Engineer: The residue that catches my eye at this site is an isoleucine on a target helix, with a methionine and leucines close by. The target is a DUF4429 domain-containing protein from Bacillus, possibly just one domain of it, and the binder is a 92-residue minibinder.

Target: MKSVKLVTGKLTVDNEKVTIKPNMINRLLGKRTIDIYFEDITKVDVRKPSLFTRGVISFKFTPRTGYKKGKIGLASQDNSLIFKKKHRKFIAEVVSTIGK

Starting binder: SEKMMRKAINIAKELVDEYMKEYKDYEAAATALTKKVYEKYVEQNPGLSKKEKKKLKKIAKPVSYQLVDRVRLKRYLRKKSSSSSDEDEDDN

Folding the sequences together gives this model.
């Protein structure tokens, strides 16, 4: 199990799922902690950070029971995190662990 | 505290889109927004103590930077959605 604090929240990866825990500012903006099991992930999108842009990791997944269509299908912000250059190694490990 | 952060967030939410239009450099937008959030908060809450003003300075920057990051993320995700729809996209 590995957990790293990124720009917009904490990303935790274990043997079977990722957990996205928003930071305090994003919790006050209405974001909630979510768990995304690897078996539900259909795609992991990564935008690489550069000198002038921050990275983005997004987990496309099939929602489990309890998610409303408008919230999950269009609420990609809940399943996305912004990260910096210094997080590149961790992000690469996450992508490798998920296997895509 | 949480109350101060909520007020700062509300101010930043009201202003962030204007600042993101005015500045092409996101760092410049976030810096300018930080100053404006502080100024607006003080204007709306006269009588802040020195301790409260210090705390506000510590809050205004991360709030503003994260609101700017939120807009950037929205723009990125909207662009990706358009690309995946197989549309011939222009720079509009």
């Amino acid at each position: 199990m590995k957990s790293v604090k990124l720009v917009t929240g904490k990303l935790t990866v274990d043997n079977e799922k990722v957990t996205i825990k928003p930071n305090m500012i994003n919790r006050l903006l209405g974001k909630r902690t979510i768990d995304i099991y690897f078996e539900d992930i259909t795609k992991v999108d990564v935008r690489k950070p550069s000198l002038f842009t921050r990275g983005v990791i997004s987990f496309k997944f099939t929602p489990r029971t309890g998610y409303k269509k408008g919230k999950i299908g269009l609420a990609s912000q809940d399943n996305s995190l912004i990260f910096k250059k210094k997080h590149r190694k961790f992000i690469a490990e996450v992508v490798s662990t998920i296997g895509k | 505290s949480e109350k101060m952060m909520r007020k700062a967030i509300n101010i930043a939410k009201e202003l962030v889109d204007e600042y993101m239009k005015e500045y092409k450099d996101y760092e410049a937008a976030a810096t300018a927004l930080t100053k404006k959030v502080y100024e607006k908060y003080v204007e709306q809450n006269p009588g802040l103590s020195k301790k409260e003003k210090k705390k506000l300075k510590k809050i205004a920057k991360p709030v503003s930077y994260q609101l700017v990051d939120r807009v950037r993320l929205k723009r990125y995700l909207r662009k990706k959605s358009s690309s995946s729809s197989d549309e011939d996209e222009d720079d509009n």

Analyst: That is target I25. The binder's first and third helices meet it and its neighbours, and the third continues across the target's strands. Every structure and binding change here is computed, not measured. Each design is compared with the baseline, the best so far.

Engineer: What's the binding outcome of K74L, in the third helix?

Analyst: No meaningful shift is predicted. Leucine rests against target Q77 as lysine does, so that contact seems not to need a charge. Binder L67 also meets target L29, but the baseline stays.

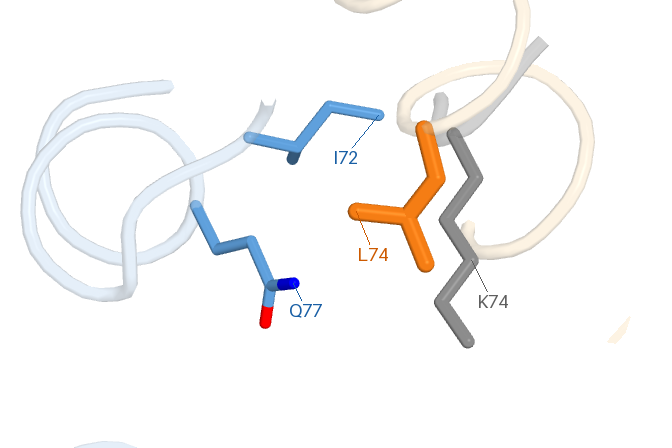
K74L near target I72 and Q77, with the old side chain gray, the new one orange and target residues blue. The close-ups each come from a single predicted structure, whose polar contacts are dashed; the text goes by what most predictions agree on, which may be fewer bonds.

Engineer: Suppose R6I and D69E were present. Would this become a poorer binder?

Analyst: No, about as good as before in the model, so neither is kept. In the first helix, isoleucine sits against target L28, which arginine only grazes. In the third, glutamate keeps the salt bridge to target R54 and the contact with I82, though it nestles less against R54.

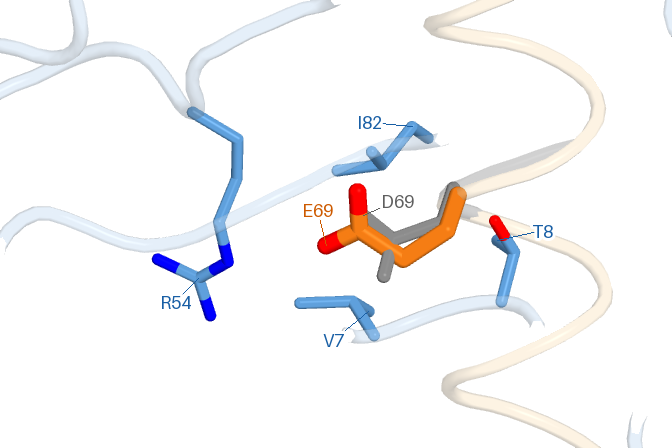
D69E with target V7, T8, R54 and I82.

Engineer: Is the V63F variant a weaker or stronger partner?

Analyst: Weaker, the prediction suggests. The third helix's valine lies against target I25, whereas with phenylalanine the binder cannot be placed reliably. The ring is probably too bulky for that spot.

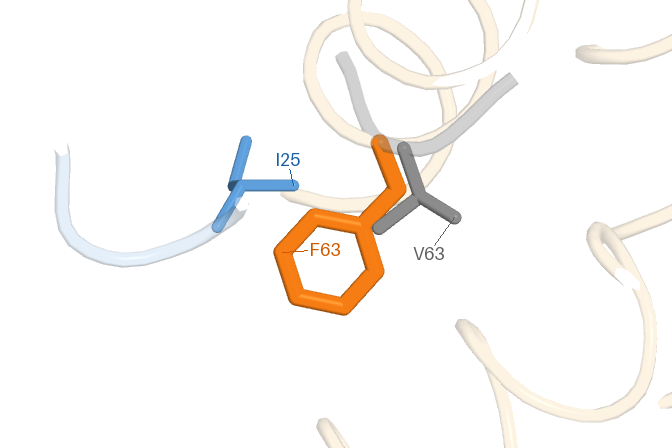
V63F beside target I25.

Engineer: If Y65W were made, would you call the result stronger or weaker?

Analyst: Neither; it is predicted to be comparable. Tyrosine in the third helix only brushes target R54, and tryptophan leans on it more fully. Aromatic rings often pair well with arginine, but this brings no evident gain, so tyrosine stays.

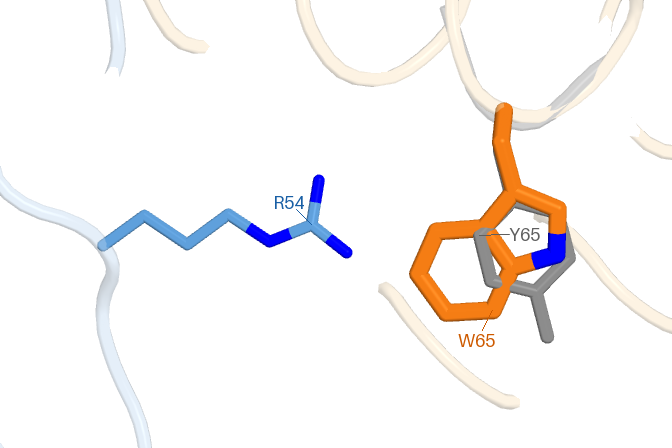
Y65W beside target R54.

Engineer: What does L73K do to binding?

Analyst: It brings a predicted reduction. This third-helix leucine fits against target V56, Q77 and S80, and the lysine variant has no trustworthy modelled arrangement. Burying a charge there is likely costly.

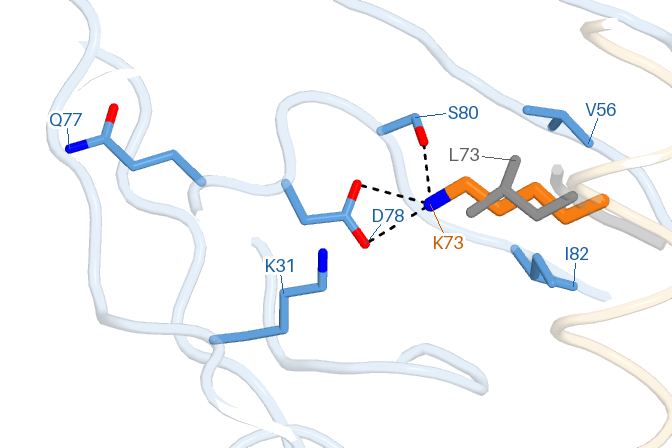
L73K among target V56, Q77, S80 and I82.

Engineer: Suppose V63Y were present. Would binding suffer?

Analyst: Yes, it is predicted to be far poorer. Valine's contact with target I25 again gives way to an uncertain placement. Tyrosine has phenylalanine's bulk plus a hydroxyl, which may find no partner on this greasy surface.

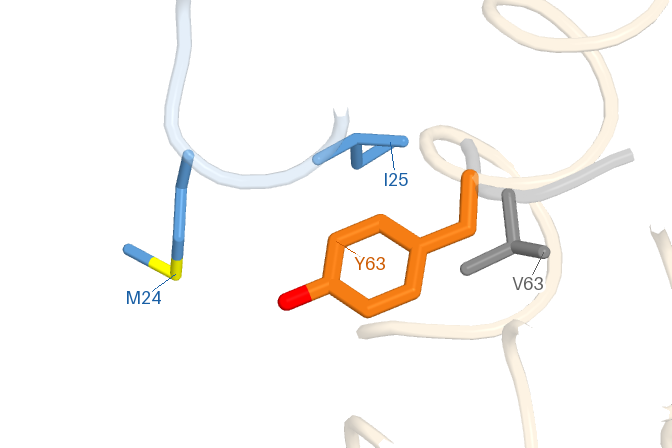
V63Y near target M24 and I25.

Engineer: Is the R6K variant a weaker or stronger partner?

Analyst: Apparently neither, by the prediction. Lysine skims target L28 just as arginine does, and binder I9 picks up target I25. Position 6 looks peripheral and tolerant, and arginine remains.

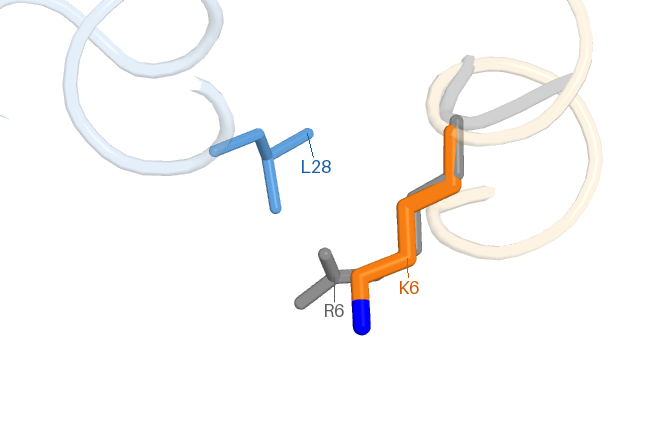
R6K beside target L28.

Engineer: If R70Y and K74Y were made, would you expect stronger or weaker binding?

Analyst: Weaker, as modelled. In the baseline's third helix, R70 touches target L29 and K74 touches target Q77. With both tyrosines, the docking is uncertain. Rings a helical turn apart may crowd the interface, but neither can be blamed alone.

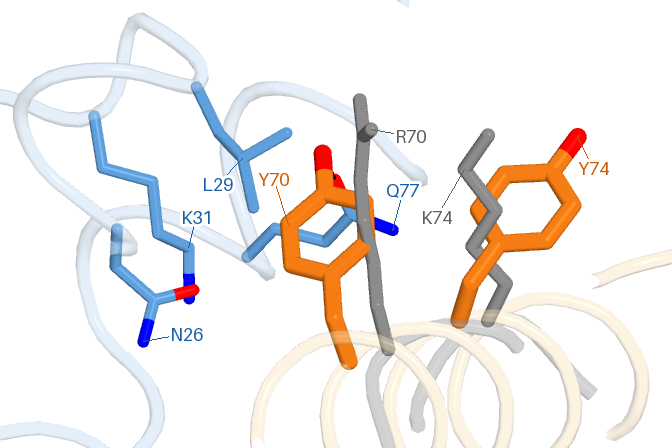
R70Y and K74Y with target N26, L29, K31 and Q77.

Engineer: What's the outcome of M5I with R72L?

Analyst: No meaningful predicted shift, so neither is retained. Isoleucine preserves methionine's first-helix contacts with target M24 and L28. Leucine removes a third-helix positive charge near target R47 and R54, but finds no lasting partner. Binder Y26 moves against target R54 while binder D69 loses its packing there, so gains and losses may cancel.

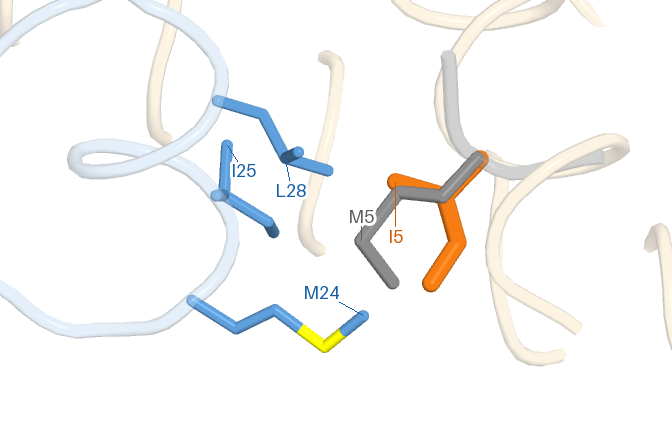
M5I with target M24, I25 and L28.

Engineer: Suppose R6L and V63P were present. Would this be a poorer binder?

Analyst: Yes, a far poorer one in the prediction. R6's glancing touch on target L28 and V63's contact with target I25 give way to no dependable arrangement. Proline disrupts a helix's backbone hydrogen bonds and position 6 has tolerated other edits, so I suspect V63P, though it isn't isolated.

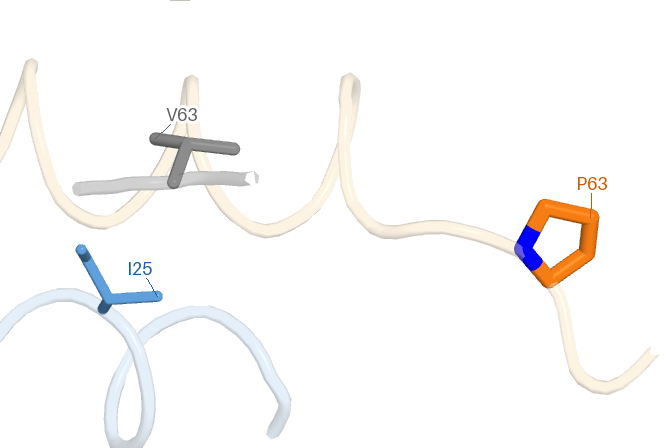
V63P near target I25, with the variant laid onto the earlier design's pose.

Engineer: Is the variant with K80L and E89I a weaker or stronger partner?

Analyst: Stronger, it appears from the model, and it becomes the baseline. At the end of the third helix, K80's salt bridge to target D45 disappears, and leucine holds no steady contact. In the tail loop, isoleucine grazes target S76, where glutamate has no regular partner. Binder I9 gains target I25. These contacts don't really explain the gain, and the edits share the credit.

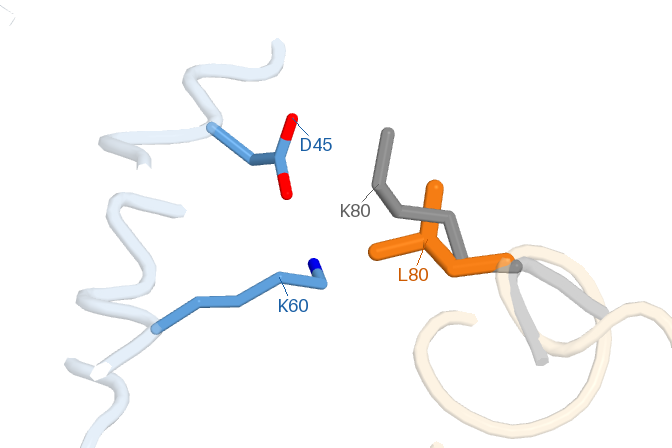
K80L near target D45 and K60.

Engineer: If K7R were made, would you call the result stronger or weaker?

Analyst: Neither; predicted binding is comparable, and lysine stays. At this first-helix position, neither side chain consistently reaches the target, and the charge is unchanged.

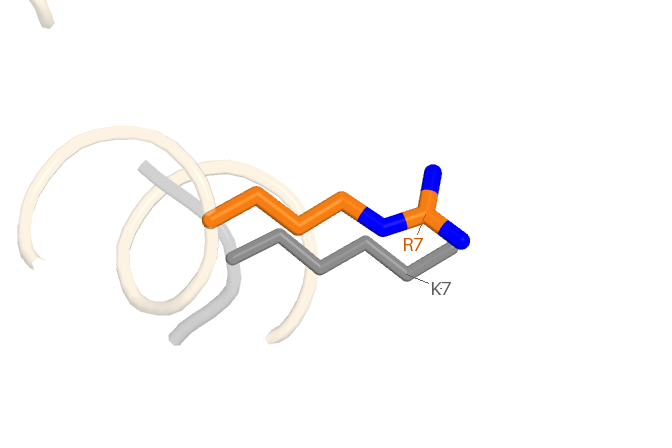
K7R, with no target residue close enough to draw.

Engineer: What's the binding outcome of Q66N?

Analyst: A predicted improvement, carried into the baseline. Like glutamine, asparagine in the third helix hydrogen-bonds to target N23 and N26 and lies against I25. The shorter amide may hold those partners with less flexibility to lose. The other changes don't explain it: binder E2 leaves target M24, and binder D90 nears the like-charged target D78.

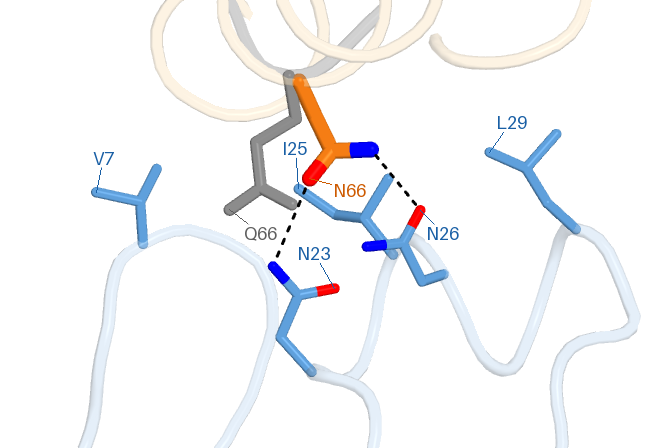
Q66N with target N23, I25 and N26.

Engineer: Suppose M5F and L77M were present. Would binding be poorer?

Analyst: Yes, far poorer, as computed. Phenylalanine keeps target M24 but trades L28 for I25. In the third helix, L77 touches target A75, S76 and Q77, while methionine retains only S76. The binder shifts, and its L73 loses target I82, although its R72 gains a hydrogen bond to the backbone of target R54. Either edit could be unseating it.

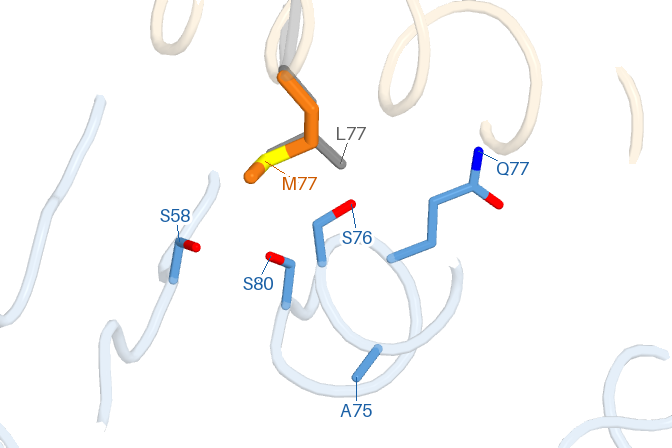
L77M with target A75, S76 and Q77.

Engineer: Is the I9V variant a weaker or stronger partner?

Analyst: Apparently neither, in the model, so isoleucine stays. From the first helix it spans target I25, L28 and L29, while the smaller valine reaches only L29. Binder L67 also settles against target L29, perhaps compensating.

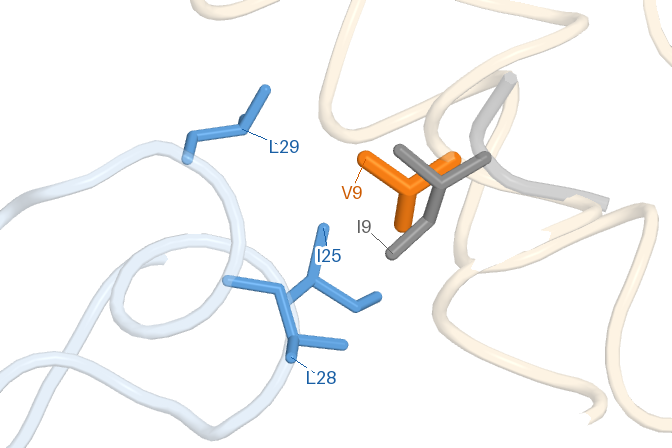
I9V with target I25, L28 and L29.

Engineer: If R72S and L77F were made, would you call the result stronger or weaker?

Analyst: Weaker, by prediction. Serine removes the like-charge encounter with target R54 and just brushes R47. Phenylalanine keeps target S76 and Q77, loses A75 and adds S58 and S80. Binder Y26 gains a hydrogen bond to target R54. That sounds favorable, but the binder shifts, and the contacts alone don't account for the decline.

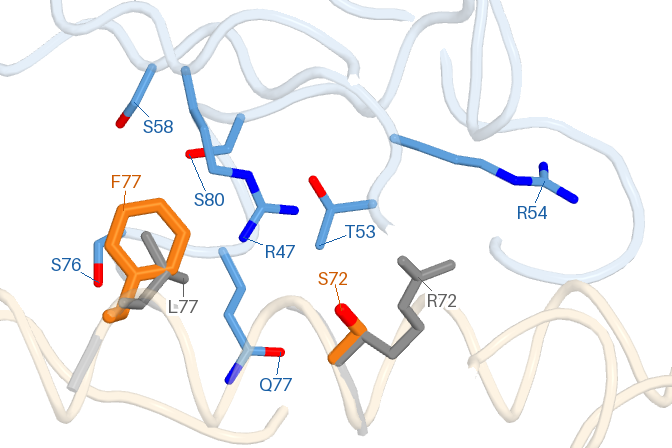
L77F and R72S with target R47, R54, S58, S76, Q77 and S80.

Engineer: What's the outcome of L67M with R70E, both in the third helix?

Analyst: A predicted improvement, and both join the baseline. Methionine sits against target L29, which leucine only skims. Glutamate gives up arginine's contact with L29, but forms a salt bridge to target K31, hydrogen-bonds to N26 and Q77, including a backbone bond, and touches target L74. The binder shifts, bringing its K74 against target L74. An acid plausibly suits K31's neighbourhood better than arginine, though neither edit is isolated.

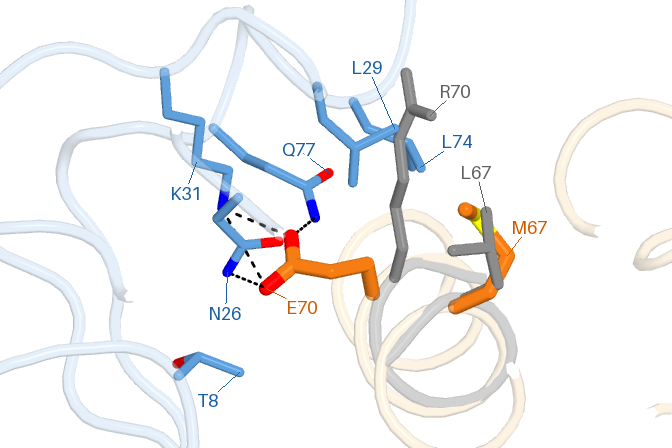
R70E and L67M with target N26, L29, K31, L74 and Q77.

Engineer: Suppose D91F were present. Would this become a poorer binder?

Analyst: No, about as good as before in the prediction, so aspartate stays. Neither residue has a persistent target contact from this end of the tail. Binder L77 regains target Q77, lost in the preceding shift, without evident benefit.

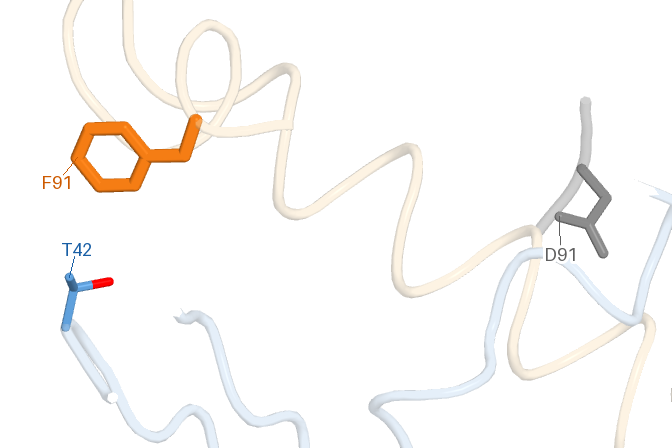
D91F near target T42, with the old binder laid onto the new pose.

Engineer: Is the D86P variant a weaker or stronger partner?

Analyst: Stronger, the model indicates, and it is kept. Aspartate in the tail has no stable partner, whereas proline lies against target V46 and R47. Binder I89 gains a backbone hydrogen bond to target R47, and binder L77 regains target Q77. Proline may stiffen the loop along this strand, and it also removes a negative charge near target D45.

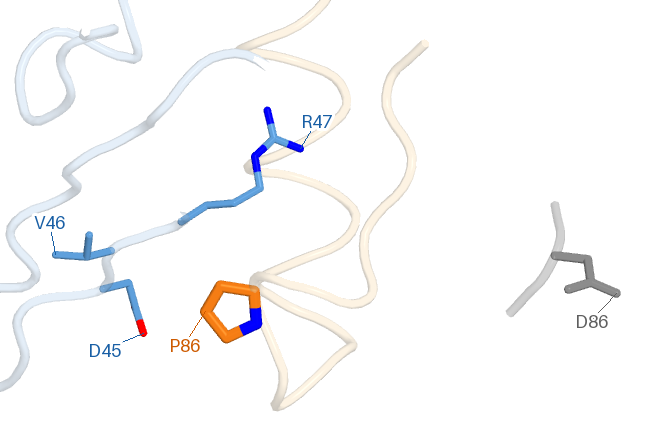
D86P with target D45, V46 and R47, the old binder laid onto the new pose.

Engineer: Which design comes out best overall?

Analyst: That one, carrying Q66N, L67M, R70E, K80L, D86P and E89I. Its predicted binding is far better than the starting design's, and its modelled interface is confident. There, binder L80 touches target D45, and binder D91 forms a salt bridge with target R47.

Final binder: SEKMMRKAINIAKELVDEYMKEYKDYEAAATALTKKVYEKYVEQNPGLSKKEKKKLKKIAKPVSYNMVDEVRLKRYLRKLSSSSSPEDIDDN

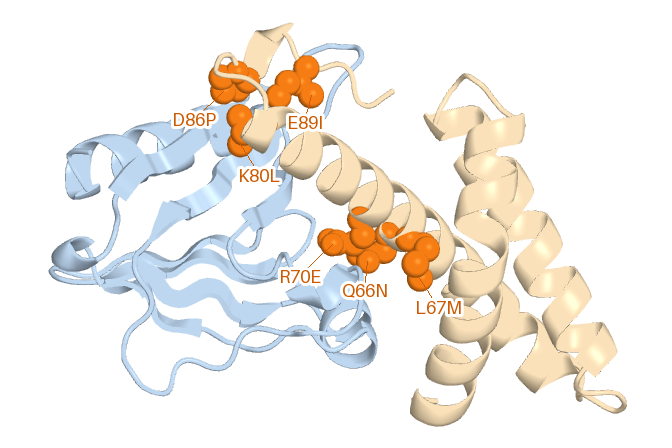
The final complex, with the target pale blue, the binder pale orange and side chains that differ from the start as orange spheres.

Engineer: So what does this target want from a binder?

Analyst: The predictions favor hydrophobic cover for target M24, I25, L28 and L29, supplied by binder M5, I9, V63 and M67, with a compact side chain at 63. Beside that patch, they favor a short amide at binder 66 for target N23 and N26, and an acid at 70, alongside M67, for target K31, N26 and Q77. Across the strands, the modelled interface has an acid at binder 69 for target R54, leucine at 73 for target V56 and I82, and a tail proline at 86 against target V46 and R47.

They argue against aromatic rings at binder 63 and lysine at 73. Proline at 63, paired tyrosines at 70 and 74, and replacements for L77 also look risky, though that evidence comes only from combined edits.